# Trial-by-trial changes to a minibinder for a Knr4/Smi1-like domain protein

The target is a bacterial Knr4/Smi1-like domain-containing protein.

Target sequence: MDLLSLGEIQRLLLKQYEAFNREIAELNMKNSSLSDDDLVAALNIQLPESFKELILLYDFGELNIGGVFFGQKGDYVEFLKSSNEPGVDPAWWGQGSRPQDRLMIAGTDGYVILLNIADGSIAAYLRTEDYTANKRIADDFERLVRGAGTIYFARKTSEDKRALGEEIARKCGTDVRVKFWEELAQGIT

Starting binder, the first parent sequence: GYGLTFEEILDRLEAMADPDSKPSRNSTPADKQRMVEILEAVKAANEGDERRQKVLKQFIGFFKHARDAGETYNPNALRKLVRLARR

Folding the sequences together gives this model.
């Protein structure tokens, strides 16, 4: 199967929530006028274009899809800042300074999800491990989000969730033998 | 659980919406059904309050949907519902 587009995921999320209260629908398109200067000032980093383009177009704040969360409340830039600034407790990098080439951008119950600032690729590591154990799970942020959305909706009817996870891993560009997507498809991340 | 006031159930729902809470990570279909039963009791106790009836119906629907889907509920979606209910 192909990965769902962001628009398809947004429409499916809206359809899911409209039975309760459509005001809680997720992944809404922004009318934001955020600029590169605003992002640099908020994060003190030059972000990869592939990541920046999406966070300017869609509101990822409070998004939780398939168990992948992009913060708990507020807008996404505030989540990025609060997760990565000096003094955050606990710091995902442990002691010392945050590594300059990584930014926490999402998570699951078991994983921290990092952006590689140099090339836009996405990696993850278990919260029980040091961040240097991180492994690539997606070629870019778009594939991360599309992978999570596709698994969330497909796993509801999949008879072979492991095979679903393996297929999604290939389409996201995941490193060989990395089990992130298989675990997400089975609900064990 | 039974006999909670409307404000007490909102406080409980807000606590359940914490992504680090065990209910948000580990709830079973039976746990969600138990929550439905608690919410229905609160709804019955607030029969004269049309706004509270609407709010409680939304929470009941939320947990019924999560129960029937066989998955954990979305804590961020629950938190948004609590936020709207307090408005």
């Amino acid at each position: 199967m192909d990965l769902l587009s962001l628009g398809e995921i947004q429409r499916l999320l809206l359809k899911q929530y409209e039975a309760f209260n459509r005001e809680i629908a997720e992944l809404n398109m922004k009318n934001s006028s955020l600029s590169d200067d605003d992002l640099v000032a908020a994060l003190n980093i030059q972000l990869p274009e592939s990541f920046k383009e999406l966070i300017l177009l869609y509101d990822f704040g409070e998004l939780n899809i398939g168990g992948v969360f992009f913060g708990q409340k507020g807008d996404y830039v505030e989540f990025l800042k609060s997760s990565n600034e000096p003094g955050v407790d606990p710091a995902w990098w442990g002691q010392g300074s945050r590594p300059q080439d990584r930014l926490m951008i999402a998570g699951t119950d078991g994983y921290v999800i990092l952006l590689n600032i140099a090339d836009g690729s996405i990696a993850a590591y278990l919260r029980t491990e040091d961040y240097t154990a991180n492994k690539r799970i997606a070629d870019d942020f778009e594939r991360l989000v599309r992978g999570a959305g596709t698994i969330y909706f497909a796993r509801k009817t999949s008879e072979d969730k492991r095979a679903l996870g393996e297929e999604i891993a290939r389409k996201c560009g995941t490193d060989v033998r990395v089990k992130f997507w298989e675990e997400l498809a089975q609900g064990i991340t | 659980g039974y006999g909670l006031t409307f404000e007490e159930i909102l406080d409980r729902l807000e606590a359940m919406a914490d992504p680090d809470s065990k209910p948000s990570r580990n709830s079973t279909p039976a746990d969600k059904q138990r929550m439905v039963e608690i919410l229905e009791a609160v709804k019955a106790a607030n029969e004269g309050d049309e706004r509270r009836q609407k709010v409680l119906k939304q929470f009941i629907g939320f947990f019924k949907h999560a129960r029937d889907a066989g998955e954990t509920y979305n804590p961020n979606a629950l938190r948004k519902l609590v936020r709207l209910a307090r408005r």

Everything said here about structure or binding comes from computational prediction, and none of it has been measured.

## 1. H65->F

Position 65 of the binder is in helix 4. In the parent sequence, H65 packed against the target's Q16 and F20. The change swapped a polar aromatic ring for a purely hydrophobic one.

With H65->F, the predicted association of this binder with the target seems to improve. F65 rested on the same two residues, Q16 and F20, while the binder's E71 lost its modelled salt bridge to the target's K156 and kept the one to R155. A likely reason is that phenylalanine suits the greasy ring of F20 better than histidine does. F65 joined the parent sequence.

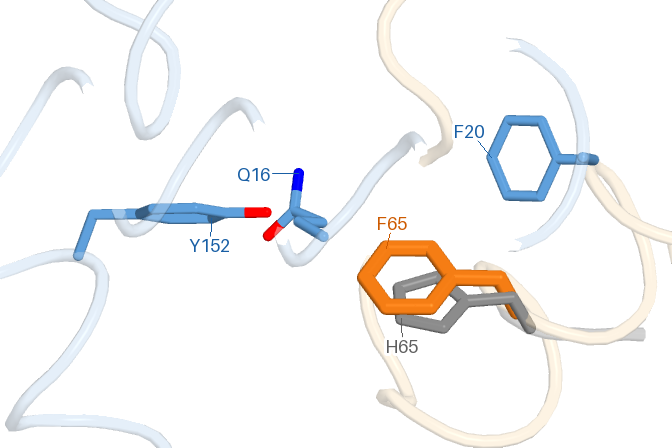
Close-up of H65->F, old side chain in gray and new one in orange, with the target's Q16, F20 and Y152 in blue. Here and below, any dashes link polar atoms that lie close in one sampled model; some don't hold up in repeat predictions, and the text doesn't count them.

## 2. Q58->I

Q58 is also in helix 4. It packed on the target's F20 and N21 and hydrogen-bonded to N21. Isoleucine is hydrophobic and cannot make a side-chain hydrogen bond.

If the binder is given Q58->I, it will likely bind the target worse. I58 kept its contact with F20 but lost N21 altogether. Two contacts appeared elsewhere, E71 with K156 and the binder's L84 with N21, without making up the difference. The lost hydrogen bond probably explains the drop. Q58 stayed.

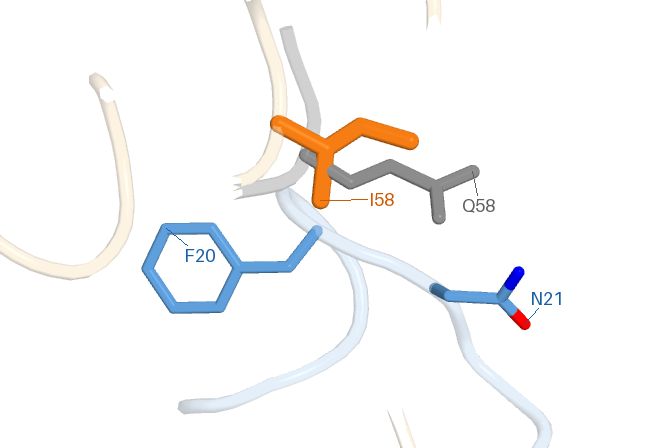
Close-up of Q58->I, with the target's F20 and N21.

## 3. E71->D

E71 is in the loop between helices 4 and 5, and it formed a salt bridge with the target's R155. Aspartate carries the same negative charge on a side chain one carbon shorter.

Curator note — with E71->D in place, the binder plausibly binds the target the same, as far as the prediction can tell. D71 made the same salt bridge to R155, which suggests that the charge matters more here than the exact length. With nothing gained, the parent sequence kept E71.

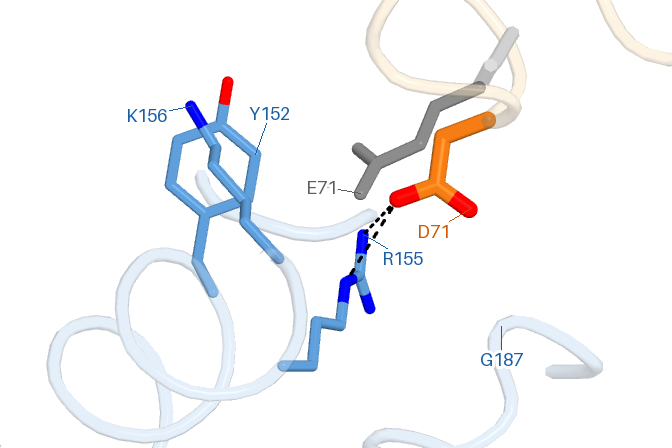
Close-up of E71->D, with the target's Y152, R155, K156 and G187.

## 4. L81->I

L81, in helix 5, packed on the target's N21 and I24. Isoleucine has the same number of atoms and is similarly hydrophobic, but it branches closer to the backbone.

L81->I appears strongly detrimental to binding in the predictions. The model no longer settled on a trustworthy arrangement, so there are no new contacts to describe. Since size and greasiness barely changed, the shape of the side chain is the likeliest culprit. L81 was retained.

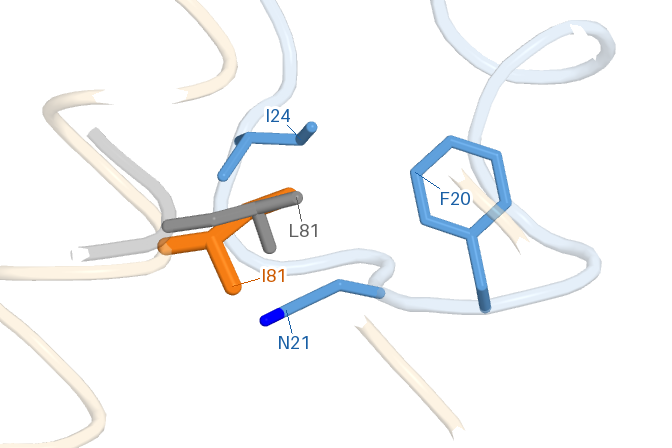
Close-up of L81->I, with the target's F20, N21 and I24.

## 5. N74->S

N74 is in the loop just before helix 5. Its side chain hydrogen-bonded to the target's Y17 and E26 and to the backbone of N64, and it also packed on N64. Serine is polar too, but smaller, and it has no amide group.

With N74->S, the predicted association of this binder with the target seems to deteriorate, and by a wide margin. No reliable placement came out for S74. Serine is probably too short, and has too few hydrogen-bonding groups, to replace that network. N74 stayed in the parent sequence.

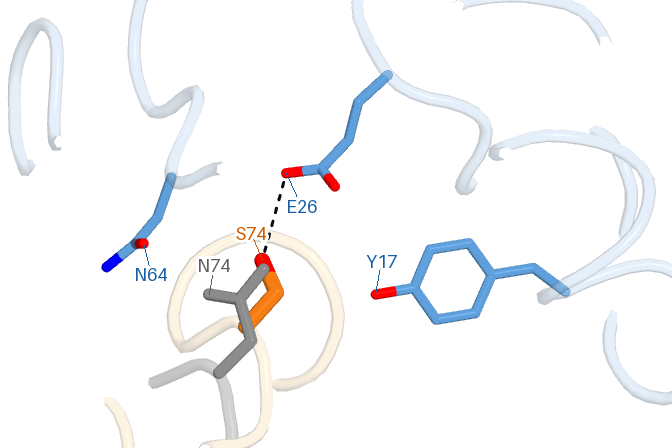
Close-up of N74->S, with the target's Y17, E26 and N64.

## 6. F62->W

F62, in helix 4, packed on the target's F20. Tryptophan is aromatic as well, but considerably bulkier.

If the binder is given F62->W, it will likely bind the target worse. The predicted interface lost its definition, leaving no dependable contacts for W62. The extra bulk may be hard to fit at this spot, though that is only an inference. F62 was kept.

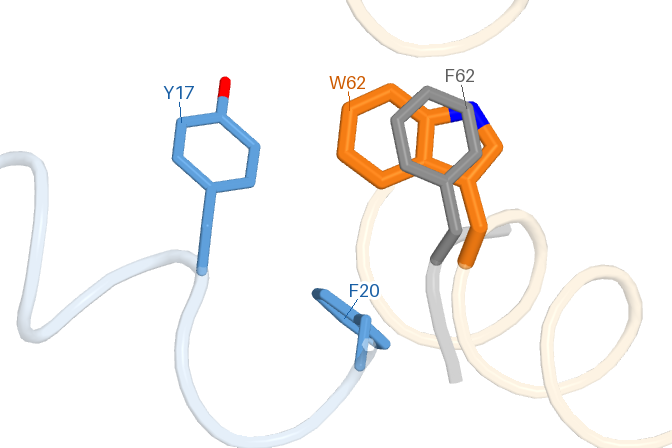
Close-up of F62->W, with the target's Y17 and F20.

## 7. F62->L

This trial returned to F62 and its contact with the target's F20, this time with leucine: still hydrophobic, but smaller and without a ring.

Curator note — with F62->L in place, the binder plausibly binds the target much worse. The model gave no pose for L62 that could be relied on. Losing the aromatic ring that faced F20 is a reasonable explanation, and the predicted drop was larger than with tryptophan, which has a ring. The parent sequence was unchanged.

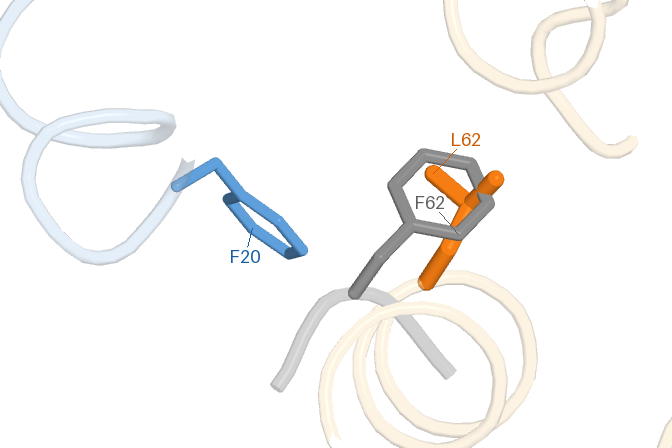
Close-up of F62->L, with the target's F20.

## 8. L84->M

L84 is in helix 5, near the end of the binder, and packed on the target's E23. Methionine is also hydrophobic, but longer and more flexible.

L84->M appears detrimental to binding in the computed ranking. M84 could not be placed with confidence. The single contact made by L84 does not really explain the result; methionine's greater flexibility is one possibility. L84 remained.

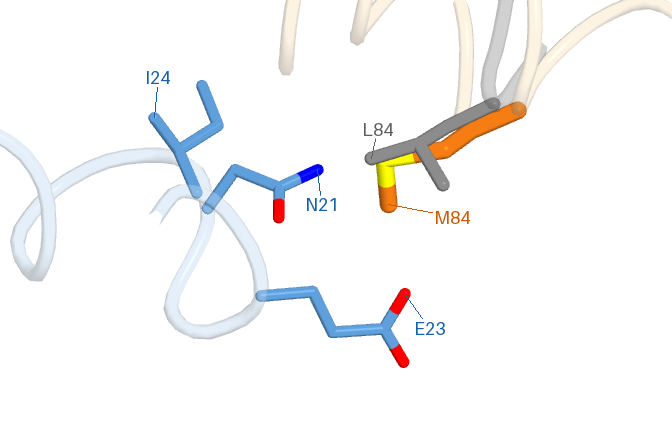
Close-up of L84->M, with the target's N21, E23 and I24.

## 9. F62->I

Position 62 came up once more, with F62 still packed on the target's F20. Isoleucine is hydrophobic, branched and not aromatic.

With F62->I, the predicted association of this binder with the target seems to deteriorate badly. I62 had no well-defined position. This matches the leucine result and fits the idea that a greasy side chain without a ring is not enough opposite F20. F62 was kept.

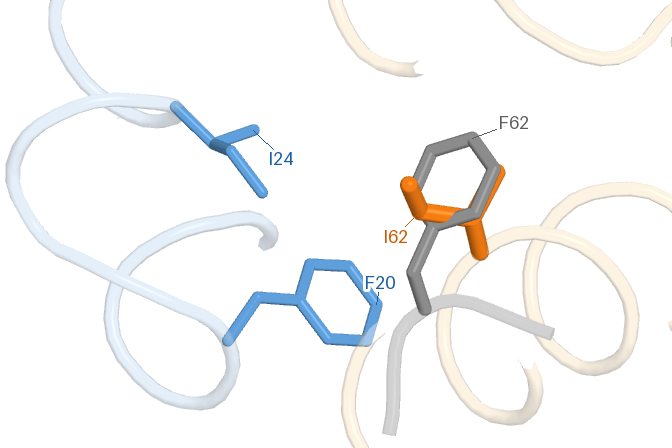
Close-up of F62->I, with the target's F20 and I24.

## 10. R25->K, F65->T and P75->Q

Three changes were made together. R25, in helix 2, was only marginally in contact with the target's D109, and P75, at the start of helix 5, was just as marginal against N64. F65, the side chain introduced in trial 1, packed on Q16 and F20.

If the binder is given R25->K, F65->T and P75->Q, it will likely bind the target worse. None of the three new side chains had a pose worth interpreting. Replacing F65 with small, polar threonine removes the most substantial of these contacts, so it is the leading suspect, but the trial cannot separate the three. All were dropped.

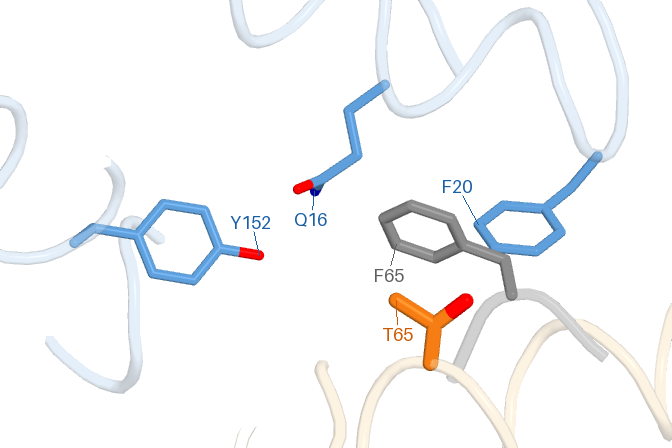
Close-up of F65->T, with the target's Q16, F20 and Y152.

## 11. A77->F

A77, in helix 5, packed on the target's Y17 with its single methyl group. Phenylalanine puts a large aromatic ring in the same place.

Curator note — with A77->F in place, the binder plausibly binds the target much better. F77 was modelled against Y17, F20, I24 and E26. Around it, the binder's F65 also reached Y17, K80 formed a salt bridge with E26, and Q58 gained a hydrogen bond to E23 while giving up its packing on F20 and N21. The likely reason is size: the ring covers target surface that alanine could not reach. F77 entered the parent sequence.

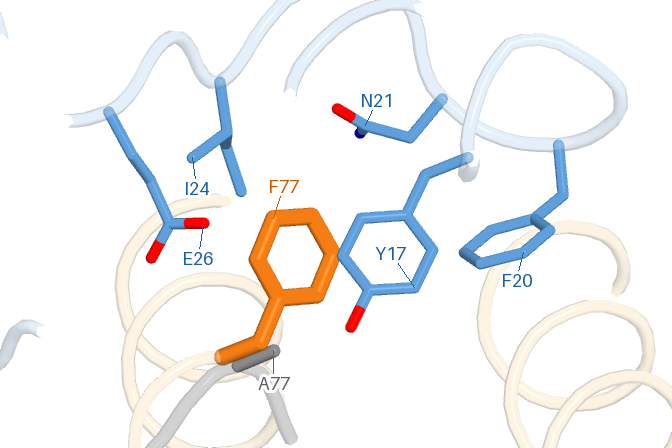
Close-up of A77->F, with the target's Y17, F20, N21, I24 and E26.

## 12. L4->M, P23->A and T72->P

Another set of three. L4 is in a loop near the start of the binder, P23 is in helix 2, and T72 is in the loop next to E71. None of them had a lasting contact with the target.

L4->M, P23->A and T72->P, taken together, appear beneficial to binding in the prediction. The new side chains did not touch the target either. The one gain was R25 packing on the target's D109, which hardly accounts for the result. An effect on the binder's own fold is possible, but the contacts cannot show it, nor which change mattered. All three were carried forward.

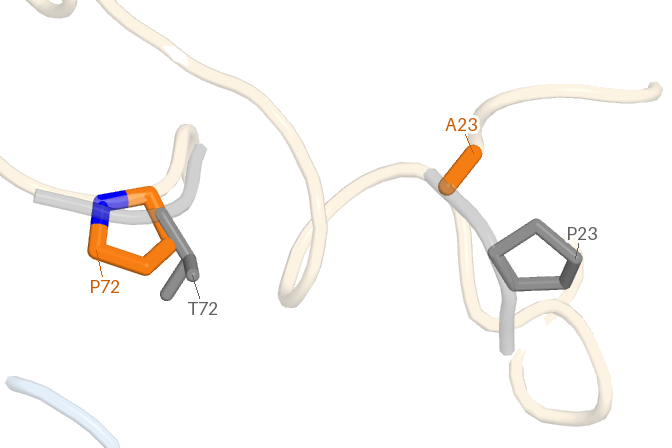
Close-up of P23->A and T72->P, with no target residue close enough to be drawn.

## 13. E71->D, N74->Q and F77->A

In the parent sequence, E71 held its salt bridge to the target's R155, N74 hydrogen-bonded to the backbone of N64 and packed on that residue, and F77 packed on Y17, I24 and E26. This trial changed all three, returning position 77 to alanine.

With E71->D, N74->Q and F77->A, the predicted association of this binder with the target seems to deteriorate severely. No contacts could be assigned to the new side chains. E71->D had been neutral alone in an earlier parent, so suspicion falls on the loss of the F77 ring, the longer side chain at 74, or both. The parent sequence stood.

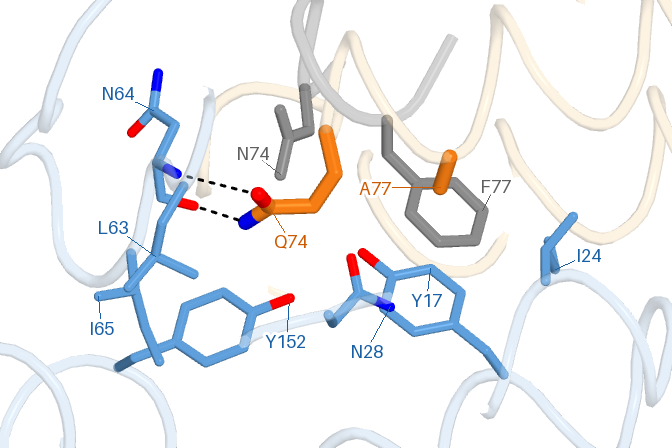
Close-up of N74->Q and F77->A, with the target's Y17, I24, N28, L63, N64, I65 and Y152.

## 14. F62->W, F65->Y and N76->T

F62 packed on the target's F20, and F65 on Q16, Y17 and F20. N76, in helix 5, hydrogen-bonded to the backbone of E62 and G71 and packed on E62 and N64.

If the binder is given F62->W, F65->Y and N76->T, it will likely bind the target far worse. The interface was too uncertain to read at all three positions. F62->W had already scored poorly alone in an earlier parent, and threonine lacks the amide of N76, so either could contribute; the shares cannot be divided. None was kept.

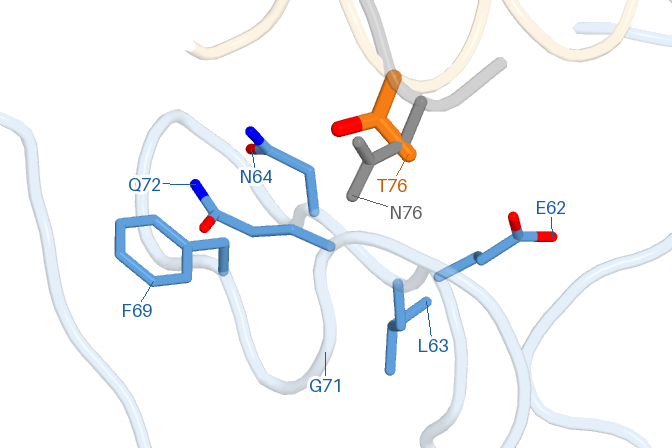
Close-up of N76->T, with the target's E62, L63, N64, F69, G71 and Q72.

## 15. F62->L

This repeated the change from trial 7, now in a parent sequence that carried F77 and the three changes from trial 12. F62 still packed on the target's F20.

Curator note — with F62->L in place, the binder plausibly binds the target much worse. L62 again lacked a credible pose. The newer side chains did not compensate, which is consistent with a need for an aromatic ring at 62.

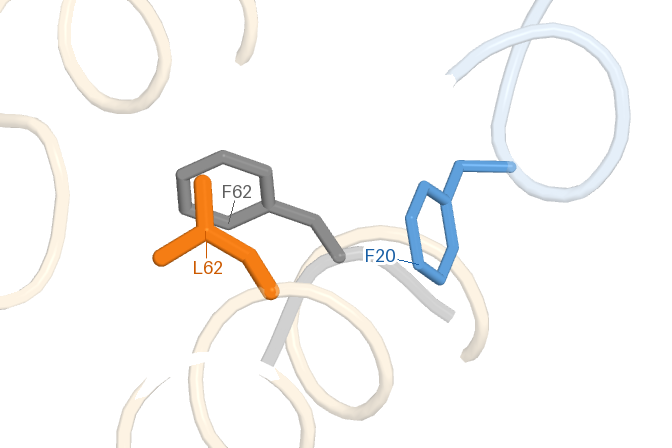
Close-up of F62->L in the later parent sequence, with the target's F20.

## The best design and what this target wants

The best design is the parent sequence from trial 12, carrying H65->F, A77->F, L4->M, P23->A and T72->P. It is predicted to bind far better than the starting binder.

Final binder: GYGMTFEEILDRLEAMADPDSKASRNSTPADKQRMVEILEAVKAANEGDERRQKVLKQFIGFFKFARDAGEPYNPNFLRKLVRLARR

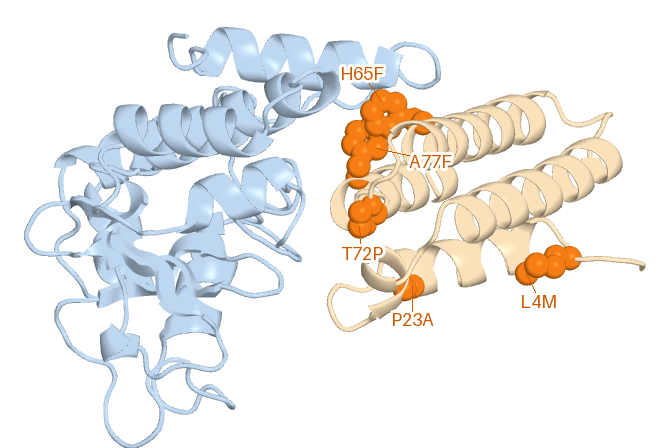
The whole final complex, target in pale blue and binder in pale orange, with the side chains that differ from the start as orange spheres.

The predictions favor a hydrophobic core from helices 4 and 5 set against the target's Y17, F20 and I24. Phenylalanine did best at 62, 65 and 77. At 62, tryptophan, leucine and isoleucine all lost ground. Leucine is favored at 81 and 84, where even close hydrophobic relatives did worse.

Around that core, the predictions favor polar side chains that match their partners. Position 58 wants a hydrogen-bonding group near N21 and E23, not a plain hydrophobic one. Position 71 wants a negative charge facing R155, and glutamate and aspartate seemed interchangeable when tested alone. N74 is best left as asparagine: serine failed there by itself, while glutamine failed only in company. N76 makes similar hydrogen bonds, but its one replacement was also tested in a group, so its importance is less certain. K54, R79, K80 and R83 pair with the acidic E23, E26 and E62 in the final model. They were never varied, so keeping their positive charge is a sensible inference, not a tested result.

What to avoid, on these predictions, is trimming the aromatic side chains, swapping L81 for a differently branched one, or shortening N74. The gain from positions 4, 23 and 72 is a reminder that residues away from the interface can matter too, for reasons the contacts do not reveal.